# Designing a nanobody against a bacterial DUF4304 protein

The target is a bacterial protein containing a DUF4304 domain, with this sequence: MAKLKDLEKYIGYEFSSGCYTGDDYKSFQTKYINFLKNMCRNNHWQLVNVGKNHYCFSAFIKSAENKCVYISIPDVRYFSNEWYDHILIRTAENETDYRGGFNNYTSLDGLEGAVADLLEDLPF

Its site, a patch of strands and loops, is addressed by a nanobody that starts as: QVQLVESGGGLVQAGGSLRLSCAASGSISNAEAMGWYRQAPGKQRELVAAIIFGVATFYADSVKGRFTLSRDNAKNTVYLQMNSLKPEDTAVYYCNVDLYGEYWGQGTQVTVSS

The two are predicted to dock like this:
């Protein structure tokens, strides 16, 4: 089970040669995805449309009531602090709504609570 | 939908400078990220410089101190000022914006001769 502390060791970490495709980056990404999957499982949420863009790793989190939140995490290889401290979240109408509502930001350790708040308090 | 058009490339001697421009057809003020990639023949595309969420700027080690990323929100334009150019900087340079999906320009050729 991937835990928050398994990711915290990457704060300030300098990825090795081949950082864009190296083994240490692949390990980080696997741990991150597993962390998100566990977080979603524990809250009866679905993690959907997981993707990697040129700057960010992104996904949608969908509640049992089909409410959606979009998350975007800065690429750890380029943004060594912001991947932890400055995660974008916003409401979305569905799991393909990349436009959504207003941008909000949270740290990784606050992510679960921030997503829960958006899912329960959506003005839509 | 946003269209991105790069300009400012060309042929320059080593040690010279070029300023690349990337003009967007619509507002990019809400973009999650924007930046410049380059690709030389037979090589993988690499990130040269980027800004994310308006808070952090990345530069590849090979260009630090020589290249400067900037933007003009009023003109919906992103710039890459390239100084002290080297033959190794020869590539097609692509503007990229992450705004409700990713958008790419067509690219502009930069050729640096010895």
């Amino acid at each position: 089970m991937a835990k928050l502390k398994d990711l915290e060791k990457y704060i300030g970490y300098e990825f090795s040669s081949g950082c864009y495709t190296g083994d240490d980056y692949k390990s980080f990404q696997t741990k991150y995805i597993n962390f998100l999957k566990n977080m979603c499982r524990n809250n009866h949420w679905q993690l959907v449309n997981v993707g990697k863009n040129h700057y960010c790793f992104s996904a949608f989190i969908k509640s049992a009531e089909n409410k959606c939140v979009y998350i975007s995490i800065p690429d750890v290889r380029y943004f060594s602090n912001e991947w932890y401290d400055h995660i974008l979240i916003r409401t979305a109408e569905n799991e393909t709504d990349y436009r959504g509502g207003f941008n909000n930001y949270t740290s990784l350790d606050g992510l679960e609570g921030a997503v829960a708040d958006l899912l329960e308090d959506l003005p839509f | 939908q946003v269209q991105l058009v790069e300009s400012g490339g060309g042929l320059v001697q080593a040690g010279g400078s070029l300023r690349l421009s990337c003009a967007a057809s619509g507002s990019i003020s809400n973009a999650e990220a924007m930046g410049w990639y380059r690709q030389a023949p037979g090589k993988q595309r690499e990130l040269v410089a980027a800004i994310i969420f308006g808070v952090a700027t990345f530069y590849a080690d090979s260009v630090k101190g020589r290249f400067t990323l900037s933007r003009d929100n009023a003109k919906n334009t992103v710039y890459l000022q390239m100084n002290s150019l080297k033959p190794e900087d020869t590539a097609v340079y692509y503007c990229n914006v992450d705004l409700y999906g990713e958008y790419w320009g067509q690219g502009t050729q930069v050729t640096v001769s010895s």

The target's strands supply C56, Y70, S72, I73, P74, L88, R90 and Y105, and its loops add N53, H54, Y55, Y78, F79, E82, H86, Y98 and R99. Facing them are the binder's three variable loops, CDR1 to CDR3, and part of its framework. Numbering is sequential along each chain and follows no antibody scheme. All structures and outcomes here are computed predictions, untested by experiment.

1. The first variant swaps A to L at position 56 in the binder's CDR2 and E to D at position 102 in CDR3. A56 rests against target F79 and E82, while E102 touches and hydrogen-bonds to target H54. Grafting these swaps onto the starting design improves its predicted grip, making this the running best. L56 also reaches target H86, and D102 keeps the hydrogen bond. Leucine may fill the space better, though either swap could be responsible.

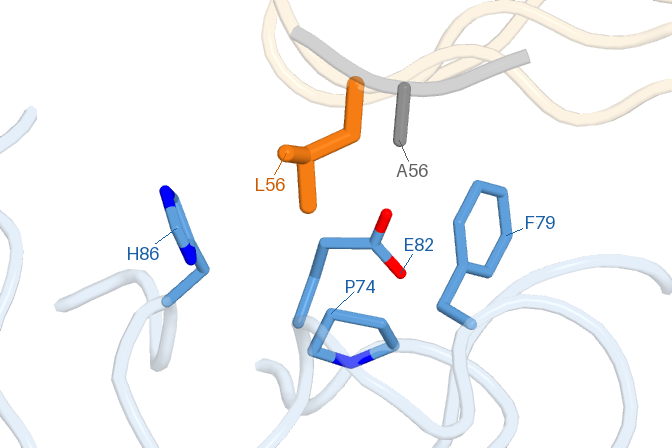
A to L at position 56 beside target P74, F79, E82 and H86, with the old side chain gray, the new one orange and target residues blue. Each close-up shows one of several predicted models, with close polar atoms joined by dashes; a bond that most other predictions lack is treated as absent in the text.

2. Next come G to P at position 35 in CDR1 and L to I at position 56. The G35 backbone hydrogen-bonds to target Y55, and L56 touches target F79, E82 and H86. These swaps are predicted to make the nanobody bind far worse. No reliable placement emerges, so the new contacts are unknown. Proline, with its restricted backbone and no amide hydrogen, is a plausible cause.

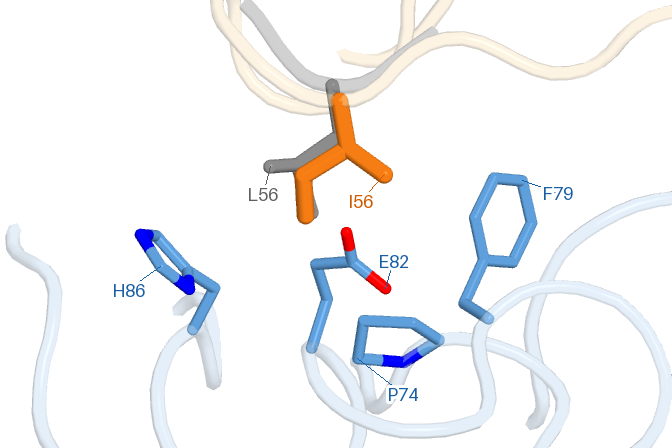
L to I at position 56, with target P74, F79, E82 and H86.

3. This variant swaps M to K at position 34, which only grazes target Y55, and L to S at position 56, against target F79, E82 and H86. The resulting binder is expected to underperform the running best. K34 stays peripheral, while S56 hydrogen-bonds to E82 but leaves H86. Binder G35 also loses its bond to Y55. Reduced nonpolar contact or a poorly accommodated lysine could be the cost.

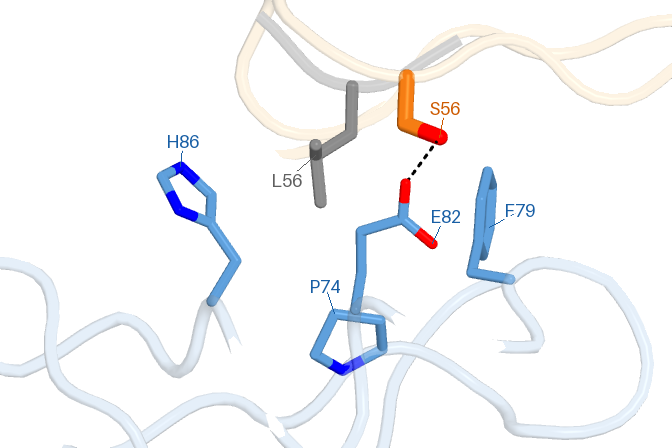
L to S at position 56, with target P74, F79, E82 and H86.

4. Here M to I at position 34 joins L to D at position 99 in CDR3. M34 skims target Y55, and L99 has no lasting partner. Adding the pair tightens the modelled grip, and both are carried forward. I34 remains marginal, while D99 forms a salt bridge with target R99 and binder E32 loses one with target R90. The new charge pair may help, or isoleucine may support CDR1 from within.

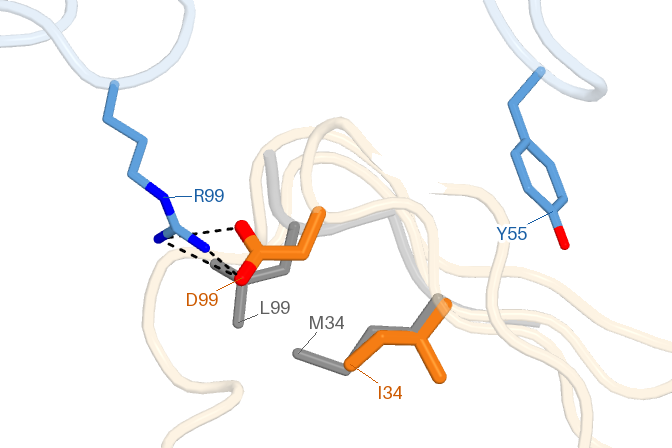
M to I at position 34 and L to D at position 99, with target Y55 and R99.

5. The swaps are F to L at position 53, F to Y at position 58 and D to E at position 98. In CDR2, F53 lies against target C56, S72, P74, L88 and Y105, and F58 against target Y78 and F79. D98 contacts target N53 and Y55. Predicted binding becomes far worse. The binder shifts: L53 holds Y105 only through its backbone, Y58 scarcely meets its partners, and E98 reaches target H54. Weakened aromatic packing is a possible cause.

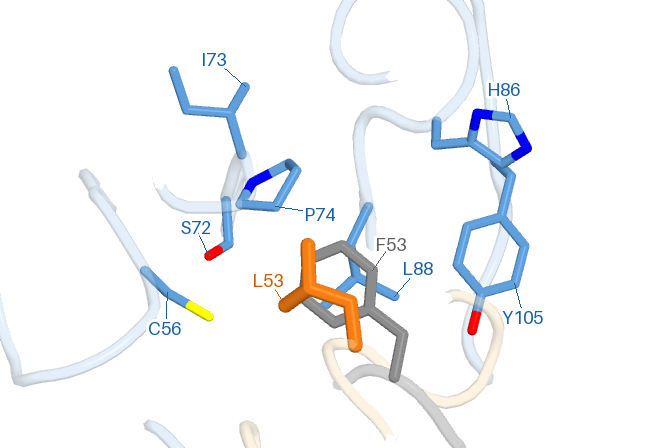
F to L at position 53, with target C56, S72, P74, L88 and Y105.

6. Now F to L at position 53 accompanies A to G at position 33. A33 touches target Y55, and F53 spans the target's strands from C56 to Y105. This binder is predicted to fall short of the running best. G33 hardly reaches Y55, and L53 again trades packing against Y105 for a backbone hydrogen bond. Two setbacks sharing leucine suggest that this surface prefers a ring, though neither isolates it.

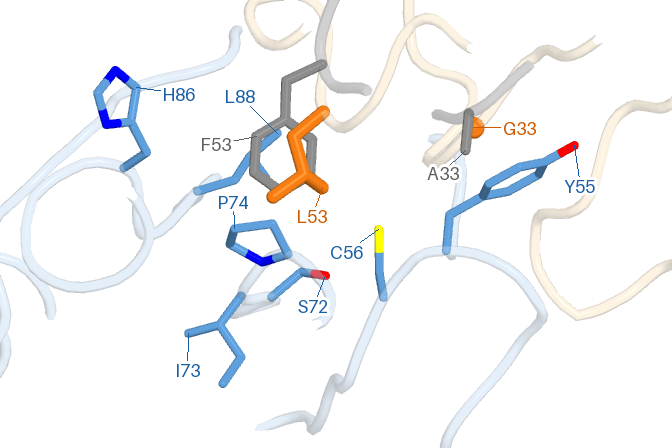
F to L at position 53 and A to G at position 33, with target Y55, C56, P74 and L88.

7. This variant combines A to G at position 33, F to Y at position 58 and D to L at position 99. A33 touches target Y55, F58 meets target Y78 and F79, and D99 pairs with target R99. Grafting them on improves the computed grip, and all three are kept. Y58 retains both aromatic partners, and the salt bridge disappears, so it seems dispensable. G33 makes little contact, but binder G35 and N96 regain backbone bonds to Y55, perhaps because glycine leaves room.

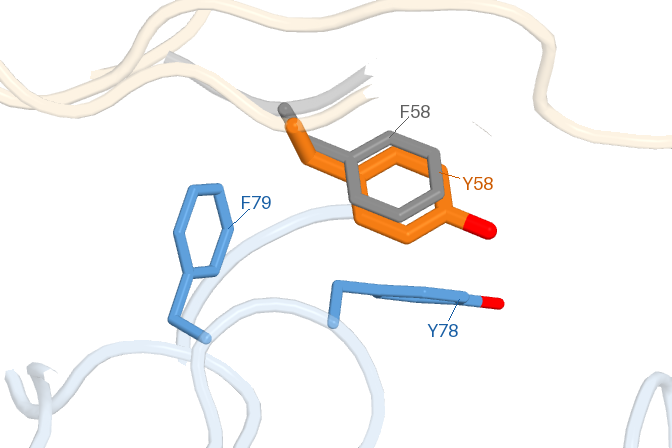
F to Y at position 58, with target Y78 and F79.

8. Both swaps fall in CDR1: E to A at position 32 and G to M at position 35. E32 touches target C56 and hydrogen-bonds to target Y70 and S72, while G35 bonds to target Y55. The pair makes predicted binding much worse. A32 cannot form those side-chain bonds, M35 presses against target H54 and Y55, and the binder moves. Lost polar anchoring and crowding could both contribute.

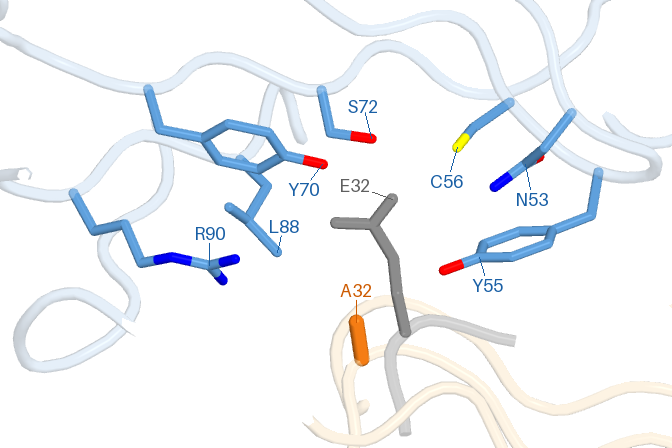
E to A at position 32, with target C56, Y70, S72 and R90.

9. The next swaps are E to T at position 32, T to N at position 57 and Y to W at position 100. E32 bonds to target Y70 and S72, T57 brushes target F79, and Y100 lies against target Y98 and R99. This binder is expected to trail the running best badly. N57 and W100 preserve their predecessors' contacts, but T32 merely grazes target C56. Threonine is probably too short to replace glutamate.

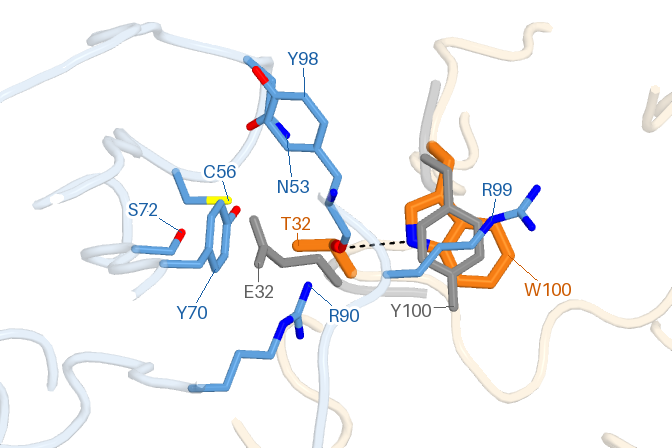
E to T at position 32 and Y to W at position 100, with target Y70, S72, Y98 and R99.

10. Here E to H at position 32 comes with Y to V at position 58. E32 bonds to target Y70 and S72, and Y58 rests on target Y78 and F79. Introducing them greatly loosens the predicted grip. H32 hydrogen-bonds to target Y70 and R90, and V58 keeps both partners, so the contacts explain little. Losing the negative charge or the large ring may matter.

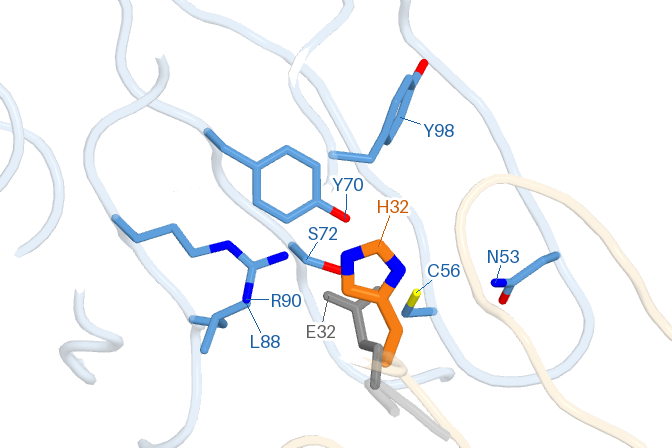
E to H at position 32, with target Y70, S72, R90 and Y98.

11. This variant swaps G to S at position 33 and Y to S at position 58. G33 sits at the edge of target Y55, and Y58 covers target Y78 and F79. The nanobody is predicted to bind far worse, and its placement becomes uncertain. Serine may be too small and polar to cover the aromatic pair, but no dependable contacts confirm this.

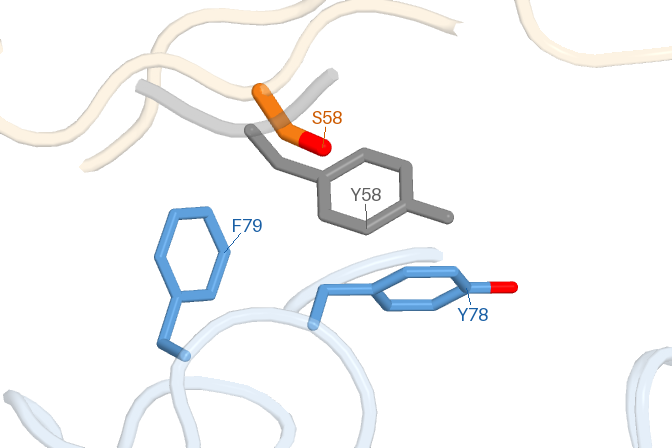
Y to S at position 58, with target Y78 and F79.

12. Next are L to A at position 56 and N to I at position 96 in CDR3. L56 touches target F79, E82 and H86, while N96 bonds to target Y55 through both backbone and side chain. This binder underperforms the running best in the prediction. A56 keeps only E82, and I96 touches target H54 and Y55 but loses the side-chain bond. Either loss could explain the decline.

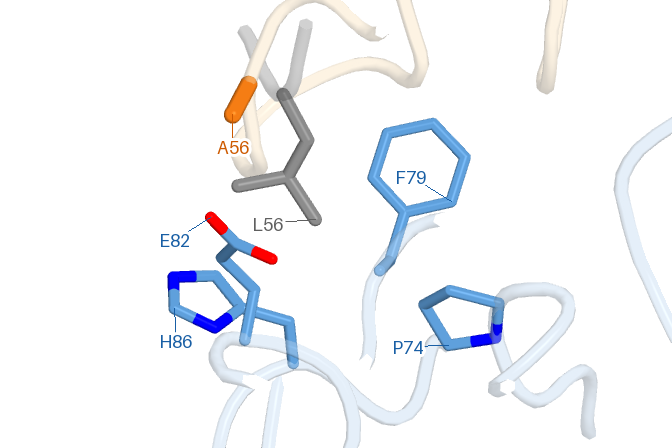
L to A at position 56, with target P74, F79, E82 and H86.

13. Now V to G at position 55 joins D to E at position 98. V55 has no regular partner, while D98 touches target N53 and Y55 and hydrogen-bonds to N53. Grafting these on strengthens the modelled grip, giving a new running best. E98 loses that bond but adds contact with target H54. Binder G54 gains a backbone bond to target Y105, and binder F53 and L56 reach target I73 and P74, respectively. Glycine may let CDR2 settle closer, though glutamate could also contribute.

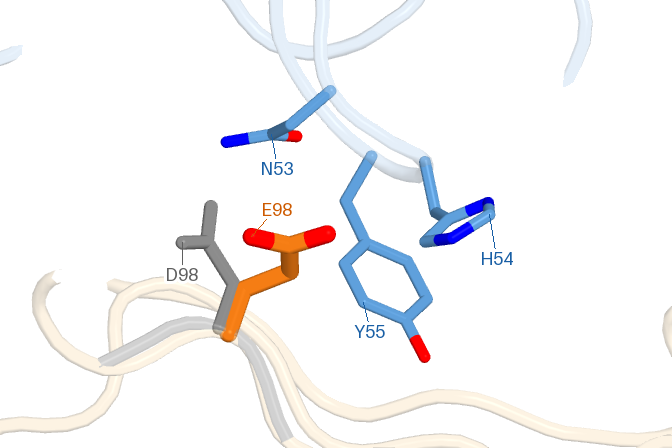
D to E at position 98, with target N53, H54 and Y55.

14. The swaps are G to L at position 33 and E to R at position 98. G33 just skims target Y55, and E98 lies along target N53, H54 and Y55. Together they make computed binding far worse. No trustworthy arrangement is found. Both side chains grow and one reverses charge, so crowding or electrostatics may be at work.

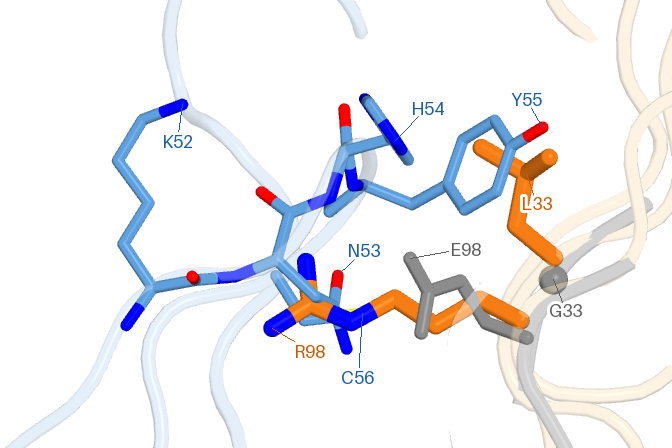
E to R at position 98 and G to L at position 33, overlaid on the earlier design's pose beside target K52 through C56.

15. This variant pairs G to E at position 35 with N to L at position 96. Both old residues hydrogen-bond to target Y55. The binder is predicted to fall far below the running best, and its position cannot be assigned reliably. Glutamate may push bulk and charge against Y55, while leucine offers no polar side chain to bond with it.

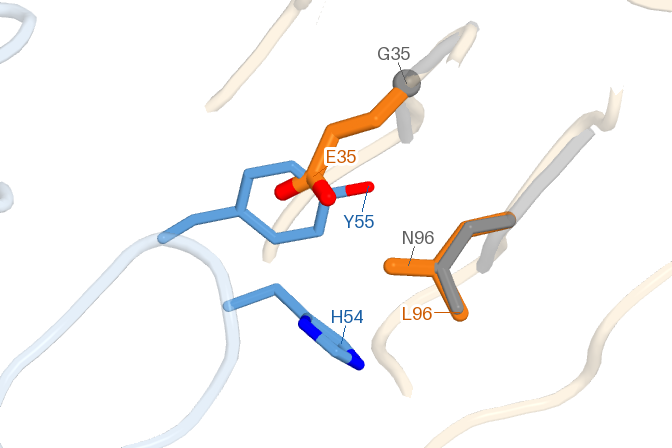
N to L at position 96 and G to E at position 35, overlaid on the earlier design's pose beside target H54 and Y55.

16. Here the swaps are G to D at position 54, E to D at position 98 and D to S at position 102. G54 bonds to target Y105, E98 touches target N53 through Y55, and D102 bonds to target H54. Adding them leaves the predicted grip about the same, so the running best stays. D54 now rests against Y105, and both D98 and S102 hydrogen-bond to H54. These contacts probably stand in for the old ones.

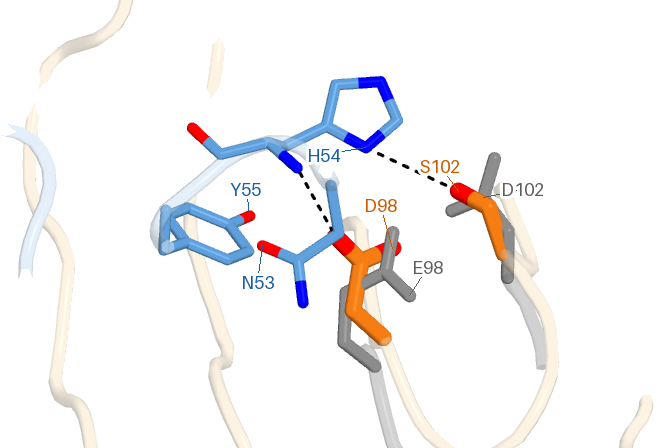
E to D at position 98 and D to S at position 102, with target N53, H54 and Y55.

17. This variant swaps N to F at position 96 and D to L at position 102. N96 hydrogen-bonds to target Y55, and D102 to target H54. The pair is expected to make binding much worse. F96 touches Y55 without bonding, L102 finds no stable partner, and binder E32 loses its bonds to target N53 and Y70. The target's H54 and Y55 seem to prefer polar partners at these positions.

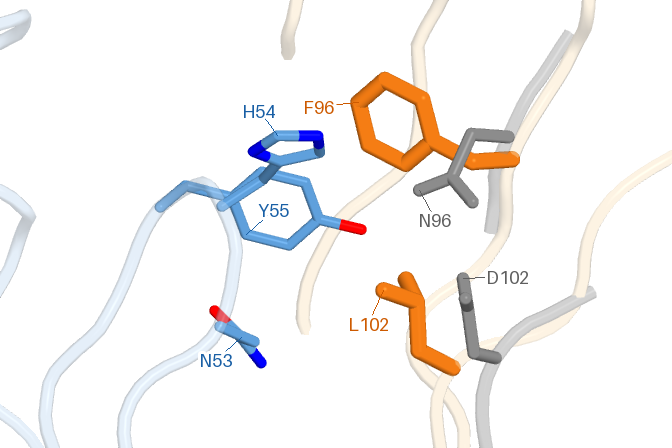
N to F at position 96 and D to L at position 102, with target N53, H54 and Y55.

The overall best is variant 13: QVQLVESGGGLVQAGGSLRLSCAASGSISNAEGIGWYRQAPGKQRELVAAIIFGGLTYYADSVKGRFTLSRDNAKNTVYLQMNSLKPEDTAVYYCNVELYGDYWGQGTQVTVSS

It differs from the start in carrying G33, I34, G55, L56, Y58, E98 and D102. It is predicted to bind far better, with a confidently modelled interface.

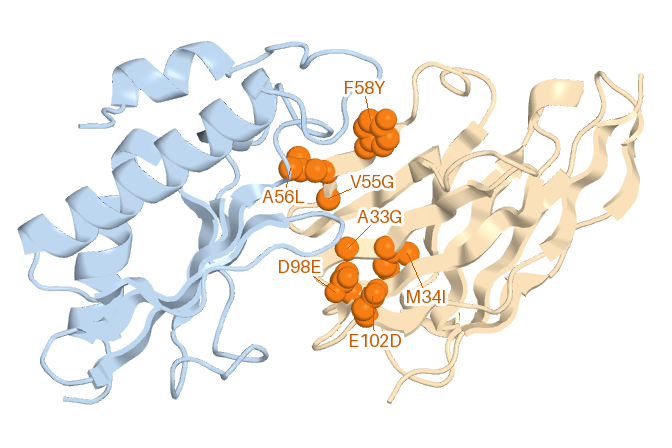
The final complex, with the target pale blue, the binder pale orange and side chains that differ from the start as orange spheres.

Because swaps always come in groups, preferences at single positions remain inferences. Around target H54 and Y55, the predictions favor room and polar partners: glycine at binder positions 33 and 35, asparagine at 96, an acid at 98 and a hydrogen-bonding side chain at 102. Binder Y37, A50 and W104 complete that enclosure, although they are never varied.

Across the target's strands, the predictions favor glutamate at binder position 32 to reach target Y70, and phenylalanine at 53 to span from target C56 to Y105. Near target Y78, F79 and H86, they favor leucine at binder position 56 and an aromatic ring at 58, with a flexible glycine nearby at 55. The changes to avoid are replacing binder E32, adding bulk at 33 or 35, shrinking 53, 56 or 58, placing arginine at 98, and making 96 or 102 hydrophobic.